# Fitting a minibinder to a MaoC dehydratase domain

An exposed strand beside a group of helices poses an awkward chemical problem. Its backbone offers hydrogen bonds, while the surrounding side chains mix grease with charge, so a binder must cover the oily parts without stranding the polar ones. Here the site belongs to a bacterial MaoC family dehydratase N-terminal domain-containing protein.

Target sequence: MGESLLDKLGWRKYIGQETPSYTGETVLARDIRRYALAIDDLNPIYFDENAAKKGKYGGLTAPLGYVSWAIGVPGGEKSVKELGEDGLATFVGVPEFPNTWELGWVRGGEELEFFKPVYVGDQVTVTGNIVDMSEKDGRSGKMIFVTSLFTYKNQKGETLAKHRVTMIATPRKES

Starting 80-residue binder: MIEVELIDKNEDSIRLRIDYDDGPIGALSPERLEFFAIDIDDFIARYAKFDDDDEEVRGIAREARAFFREFRAFLRDFIA

Structure prediction before any mutation:
Amino acid sequence: MGESLLDKLGWRKYIGQETPSYTGETVLARDIRRYALAIDDLNPIYFDENAAKKGKYGGLTAPLGYVSWAIGVPGGEKSVKELGEDGLATFVGVPEFPNTWELGWVRGGEELEFFKPVYVGDQVTVTGNIVDMSEKDGRSGKMIFVTSLFTYKNQKGETLAKHRVTMIATPRKES
Amino acid sequence: MIEVELIDKNEDSIRLRIDYDDGPIGALSPERLEFFAIDIDDFIARYAKFDDDDEEVRGIAREARAFFREFRAFLRDFIA
Repeated sequence: MGESLLDKLGWRKYIGQETPSYTGETVLARDIRRYALAIDDLNPIYFDENAAKKGKYGGLTAPLGYVSWAIGVPGGEKSVKELGEDGLATFVGVPEFPNTWELGWVRGGEELEFFKPVYVGDQVTVTGNIVDMSEKDGRSGKMIFVTSLFTYKNQKGETLAKHRVTMIATPRKES
Repeated sequence: MIEVELIDKNEDSIRLRIDYDDGPIGALSPERLEFFAIDIDDFIARYAKFDDDDEEVRGIAREARAFFREFRAFLRDFIA
């Protein structure tokens, strides 16, 4: 019986391992408006305090998907410019473990679960962990599925969203 | 193409699945995904309105526009 690629790589021990967290800057009304306009979502609850007060959430909030935007620039503009690795932080559930650069990676799918919105004045923190790794035979050879769970919380510790990302790794061909 | 699917919805939460196939975004290499990872939502939003002669860019823009339309449609009643 041949040894699985996951076993050869020694990756199974990283399942369940948490990654470093990131906390974004305080969310401003301008940040919310810019995001809403960028995605062409003109719902008044993102722009008008009176409309927002009458709405479900009782105050100015961002579109639900904003949680990743709130983190996507950890520590501000300078952090973004210094962090080619922010892609790594944004993919917190794909930790630095051995031999990842020897494989080709593509995105396999995502699930997003929303609980509460981001409000003006919030700070959002994301933590991640690998929840699963599996191996399957594909048309072009072995495929490794790595599934990560990102949990977004506000400064009160309330869960805002959960984001599951599956990445697919394949061995590279010899050149 | 990007497909959005409602998995579960109640008063407290809404859960959506986003599936990729061999379309422009789903076929992006890991290196390109890392480039976009900081601002994936912003990238998608920007490309939804972008017009370019490059077919790859136009394909990404079409998928991004479709994604945001479906995403908003699923969320409309939940946030009402």

All structures and outcomes here come from computational predictions of the interface, not from measurements. Each design is compared with its parent, the best design up to that point.

## I18V

Q: Binder Ile18, in the second strand, pairs its backbone with target Glu110 and touches target Leu112. Is the I18V variant predicted to bind worse than the parent?

A: No, they're comparable, and the parent stays. Valine loses the Leu112 contact but keeps the backbone hydrogen bond, which may be what matters here.

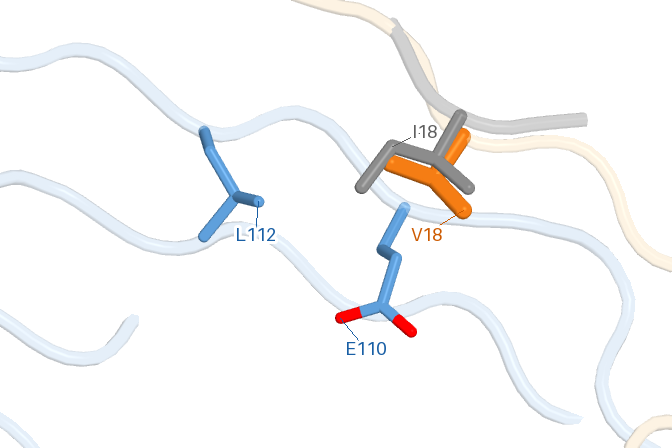
I18V near target Glu110 and Leu112, with the old side chain gray, the new one orange and target residues blue. Each close-up shows one of several predicted models, with close polar atoms joined by dashes; the discussion ignores those that don't recur across predictions.

## I44L

Q: Binder Ile44, in the first helix, has no steady target contact. Should I44L go into affinity maturation?

A: Yes; it is predicted to boost binding and makes the new parent. Leucine has no steady contact either, so the interface offers no explanation, though leucine generally suits helices better.

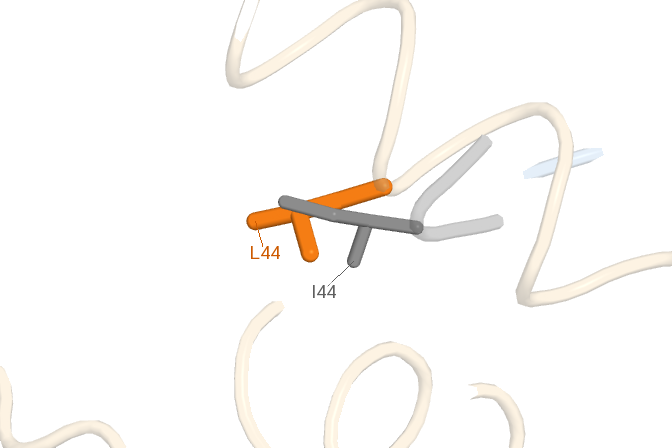
I44L, with no target residue close enough to draw.

## F36D

Q: Binder Phe36, in a loop, rests against target Met167. Does F36D compromise predicted recognition of the target?

A: No, recognition is about the same, and the parent stays. Aspartate loses the contact, but a new salt bridge between binder Lys49 and target Asp40 may compensate.

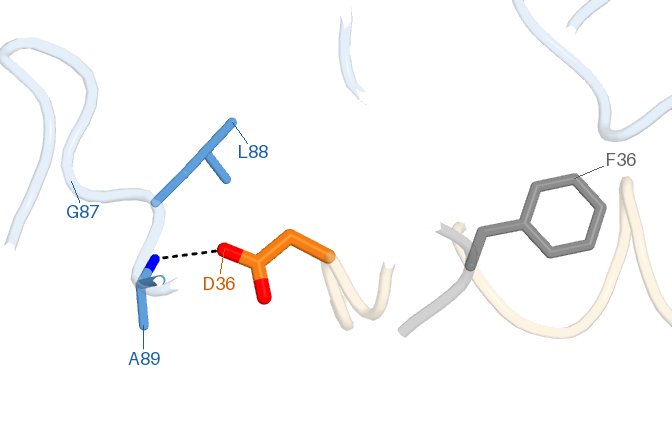
F36D near target Gly87, Leu88 and Ala89, with the old binder laid onto the new pose.

## R72L

Q: Binder Arg72, in the second helix, hydrogen-bonds to the backbone of target Ile39 and Asp40 and touches target Asp41. Is R72L expected to bind worse than the parent?

A: Yes, far worse, with no reliable placement on the target. Leucine's side chain cannot donate hydrogen bonds or complement this acidic loop, which probably explains the loss.

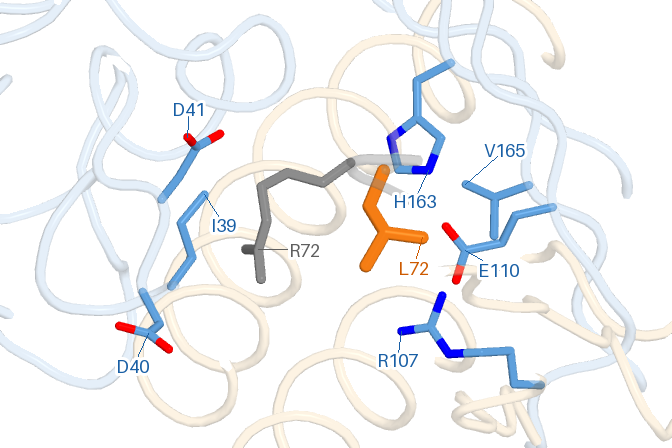
R72L laid onto the parent's pose, with target residues including Ile39, Asp40 and Asp41.

## R15L, F36W, K49A and F71S

Q: Binder Arg15 touches target Glu113, Phe36 touches target Met167, Lys49 touches target Ala38, and Phe71 covers target Leu112 and Phe114. Should R15L, F36W, K49A and F71S advance together?

A: No; they sharply undermine predicted binding, and the docking becomes uncertain. Replacing Phe71 with a small polar serine could uncover the oily patch, but no single substitution can be blamed.

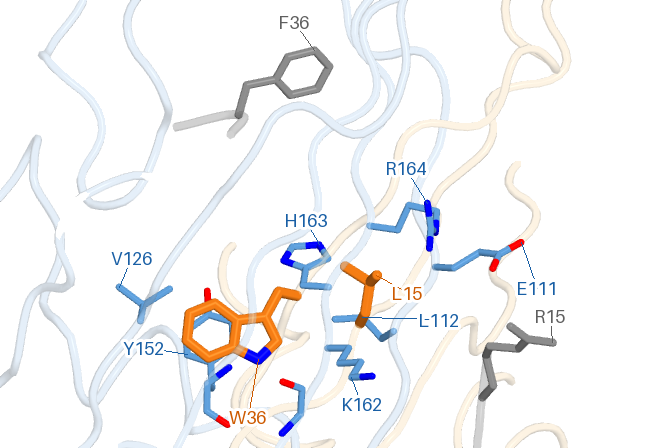
F36W and R15L laid onto the parent's pose, with target residues including Glu111, Leu112, His163 and Arg164.

## I14V

Q: Binder Ile14, in the second strand, meets target Phe114 through both backbone hydrogen bonding and packing. Does I14V compromise modelled recognition?

A: Yes, it is compromised, so the parent stays. Valine keeps both interactions, but the pose shifts and binder Ser13 gains contact with target Glu113. The shorter side chain may fit less snugly, though the contacts do not settle this.

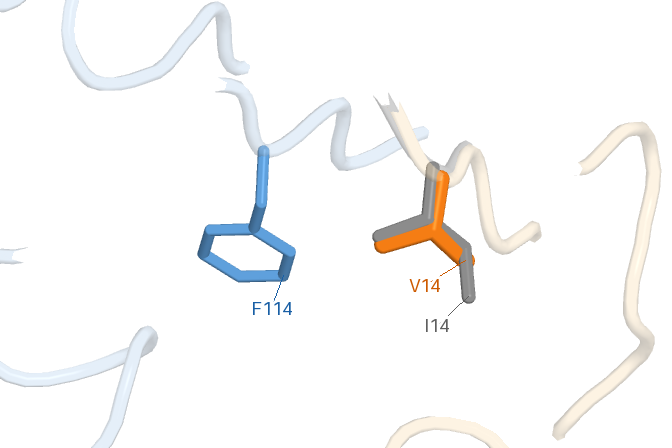
I14V beside target Phe114.

## S13Y, R17H, I38Q and F78Q

Q: Binder Ser13 hydrogen-bonds to target Glu113 and touches target Phe115, while binder Arg17 forms a salt bridge with target Glu111. Binder Ile38 and Phe78 touch target Phe91 and Leu64, respectively, and Phe78's backbone bonds to target Lys56. Is predicted binding worse with S13Y, R17H, I38Q and F78Q?

A: Yes, far worse, and no trustworthy pose emerges. Weakening a charge pair while making oily side chains polar is a plausible cause, but the effects cannot be separated.

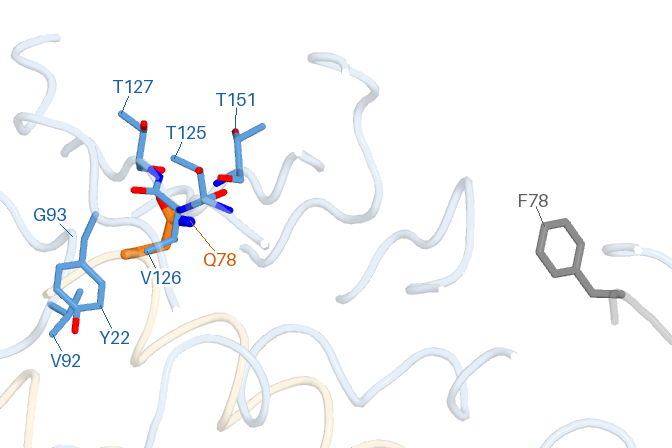
F78Q laid onto the parent's pose, with target residues including Tyr22, Val92 and Val126.

## A37N, A45G, F71I and L75M

Q: In the first helix, binder Ala37 touches target Phe91, and Ala45 touches target Tyr35 and Trp69. In the second, binder Phe71 covers target Leu112 and Phe114, and Leu75 meets target Leu64. Should A37N, A45G, F71I and L75M go forward?

A: No; predicted binding falls steeply. The pose shifts, and of the new residues only Met75 holds steady contacts, with target Leu64 and Phe114. Lost packing and a helix loosened by glycine could both contribute.

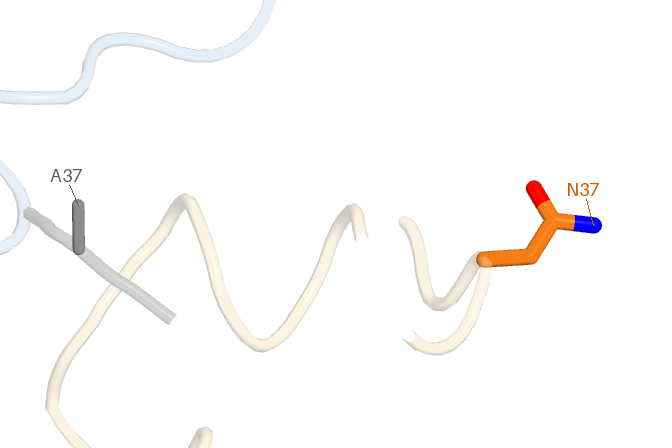
A37N, with the old binder laid onto the new pose and no target residue close enough to draw.

## A37T, I38V, R46W and F68Y

Q: Binder Ala37 and Ile38 lie against target Phe91, Arg46 against target Trp69, and Phe68 against target Ile39. Do A37T, I38V, R46W and F68Y compromise predicted recognition?

A: Yes, severely. In a shifted pose, binder Thr37 and Val38 only graze target Lys78 and Trp69, and Trp46 finds no steady partner. Binder Tyr68 keeps its contact and Phe71 gains target Gly65. The weakened grip of the first helix may be responsible.

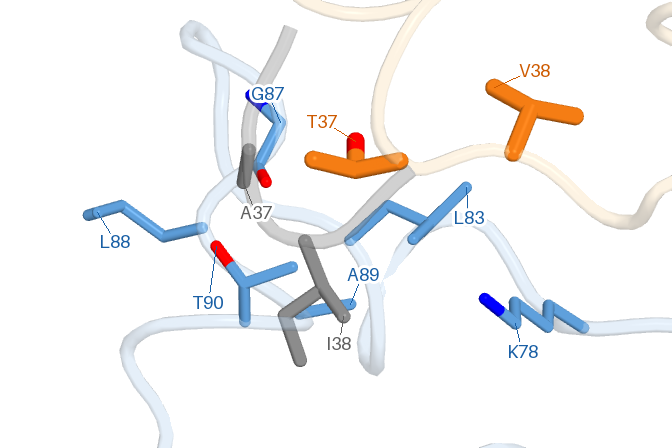
A37T and I38V near target residues including Lys78, Leu88 and Thr90, with the old binder laid onto the new pose.

## F78K

Q: Binder Phe78, near the end of the second helix, leans on target Leu64 and makes a backbone hydrogen bond to target Lys56. Is F78K predicted to bind worse than the parent?

A: Yes, far worse, leaving no dependable pose. Lysine probably fails because it replaces an oily ring with a positive charge close to the target's own lysine.

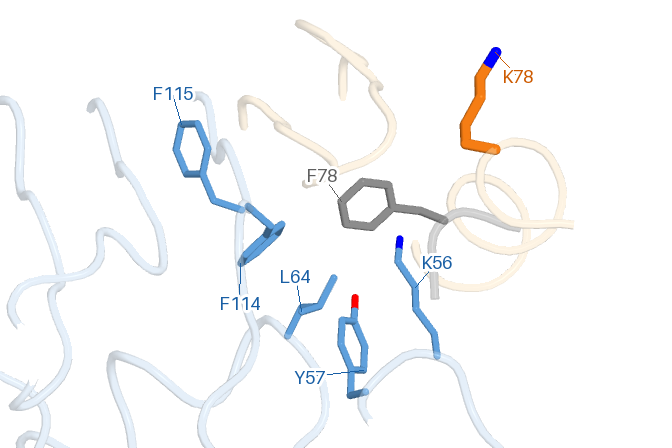
F78K laid onto the parent's pose, with target residues including Lys56, Tyr57 and Leu64.

## L33S

Q: Binder Leu33, in a loop, has no steady target contact in this parent. Should L33S go into affinity maturation?

A: It is optional; predicted binding hardly changes, and the parent stays. Serine also makes no steady contact, so there seems little to lose in this pose.

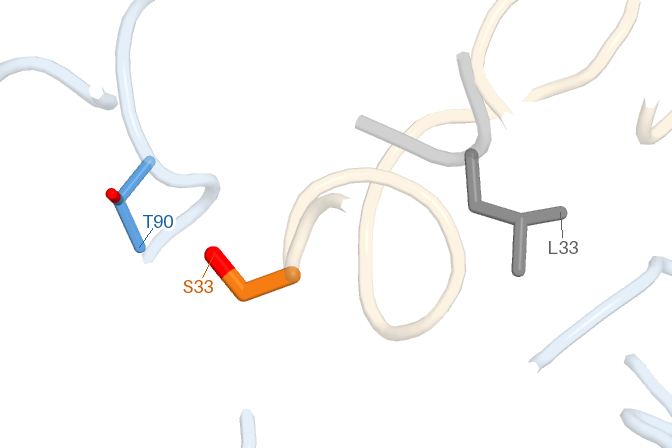
L33S near target Thr90, with the old binder laid onto the new pose.

## I38L

Q: Binder Ile38, in the first helix, sits against target Phe91. Does I38L compromise computed recognition?

A: No, it is essentially unaffected, and the parent stays. The pose shifts, and leucine brushes target Ser68, Phe91 and His163. Similar size and oiliness may make it an adequate stand-in.

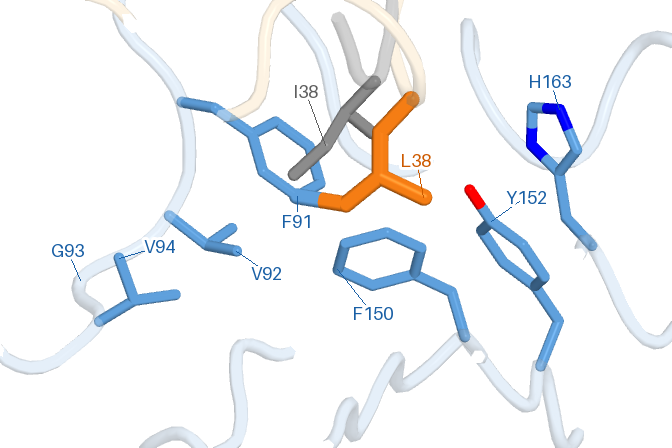
I38L among target residues including Phe91, Phe150 and His163.

## D41A

Q: Binder Asp41, in the first helix, lightly contacts target Tyr35, Gly65 and Ser68. Is D41A expected to bind worse than the parent?

A: No, it's better, and becomes the parent. Alanine just grazes target Leu112, but the pose shifts. Binder Tyr20 gains a hydrogen bond to target Arg107, binder Asp39 meets target Leu112, and binder Ile40's backbone bonds to target Glu110. Removing a poorly paired charge probably lets the helix settle.

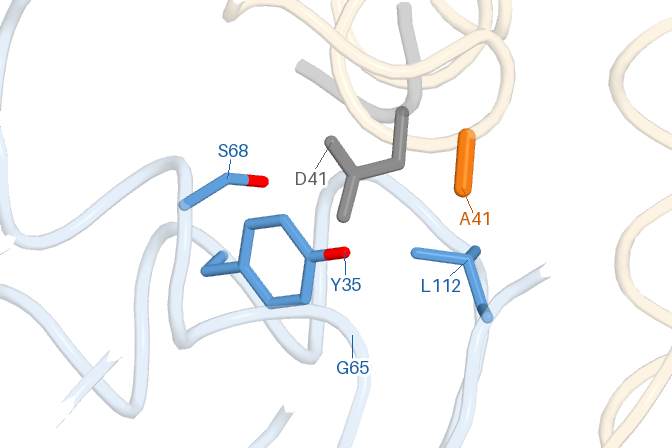
D41A near target Tyr35, Gly65, Ser68 and Leu112.

## D39V

Q: Binder Asp39, in the same helix, hydrogen-bonds to target Ser68 and touches target Leu112 and His163. Should D39V go forward?

A: No; it greatly undermines predicted binding. Valine touches the same residues but loses the hydrogen bond, and binder Tyr20 loses its bond to target Arg107. Unlike Asp41, this aspartate seems to do polar work that packing cannot replace.

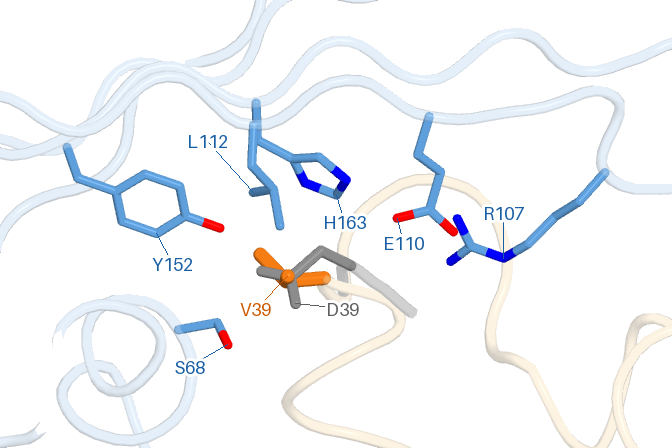
D39V among target residues including Ser68, Arg107, Leu112 and His163.

## L33Y, E34I, I40M and I79V

Q: Binder Leu33 now contacts target Leu88, Phe97, Thr100 and Trp105, and its loop neighbor Glu34 skims target Leu88. In the helices, binder Ile40 touches and backbone-bonds to target Glu110, while Ile79 meets target Tyr57 and Leu64. Do L33Y, E34I, I40M and I79V compromise predicted recognition?

A: No, recognition improves, and all four enter the parent. The pose shifts: binder Tyr33 brushes target Asp86, Leu88 and Arg107, Ile34 meets target Phe91, Met40 has no steady contact, and Val79 adds target Ile45.

Elsewhere, binder Phe36 trades target Met167 for His163 and Val165, binder Ile25 replaces Ile38 as a backbone partner of target Arg107, and binder Asp39 leaves target Leu112. Better hydrophobic packing may explain the gain, but no substitution earns individual credit.

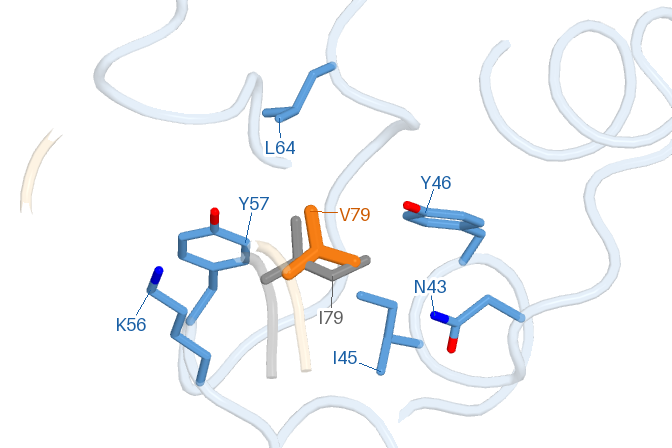
I79V among target residues including Ile45, Tyr57 and Leu64.

## A45D

Q: Binder Ala45, in the first helix, touches target Trp69. Is A45D predicted to bind worse than the parent?

A: No, they're comparable, and the parent stays. Aspartate keeps that contact and forms a salt bridge with target Arg34, while binder Pro30 and Ile34 gain contacts with target Arg107. The cost of stripping water from the new charge may cancel these gains.

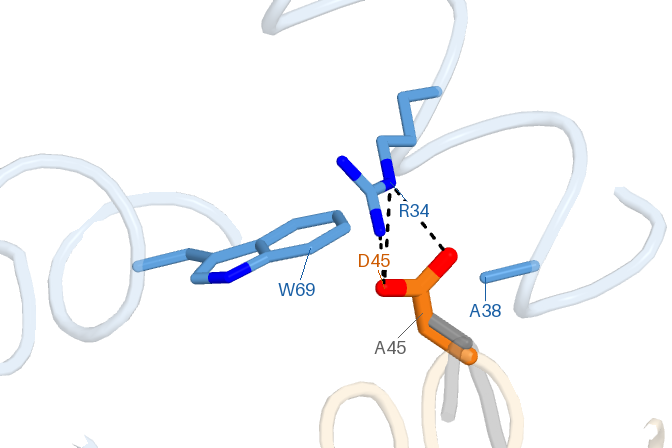
A45D near target Arg34, Ala38 and Trp69.

## What this target wants

The best design carries L33Y, E34I, I40M, D41A, I44L and I79V. It is predicted to bind far better than the starting design, with a confidently modelled interface.

Its sequence: MIEVELIDKNEDSIRLRIDYDDGPIGALSPERYIFFAIDMADFLARYAKFDDDDEEVRGIAREARAFFREFRAFLRDFVA

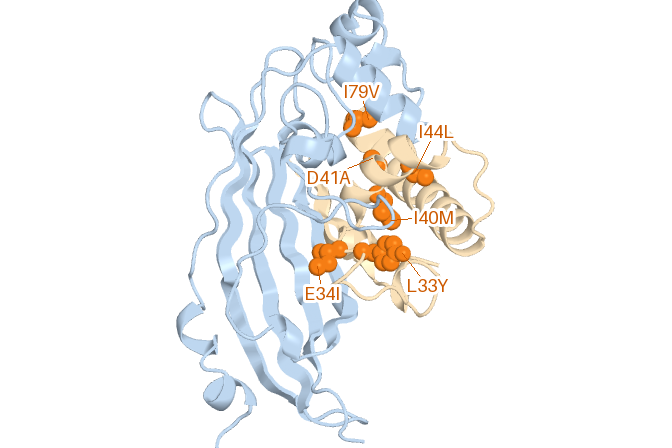
The whole final complex, with the target pale blue, the binder pale orange and side chains that differ from the start as orange spheres.

The predictions favor a binder strand whose positions 14, 16 and 18 pair with the backbone of target Phe114, Leu112 and Glu110. Isoleucine is preferred to valine at 14, while either serves at 18.

They also favor an oily second helix, with binder Phe71 over target Leu112 and Phe114, and binder Leu75, Phe78 and Val79 around target Leu64. Of these, only Phe78 is tested alone. Hydrophobic binder residues 34, 36 and 38 add packing around target Phe91 and His163, though 36 accepts aspartate in an earlier pose.

Polar groups are favored where they have good partners: binder Arg72 at the target's acidic loop, and binder Asp39 at target Ser68. Position 41 prefers small, neutral alanine, and position 44 prefers leucine without touching the target. The changes to avoid are swapping Arg72 or Asp39 for grease, putting a positive charge at 78, and restoring the poorly paired acid at 41.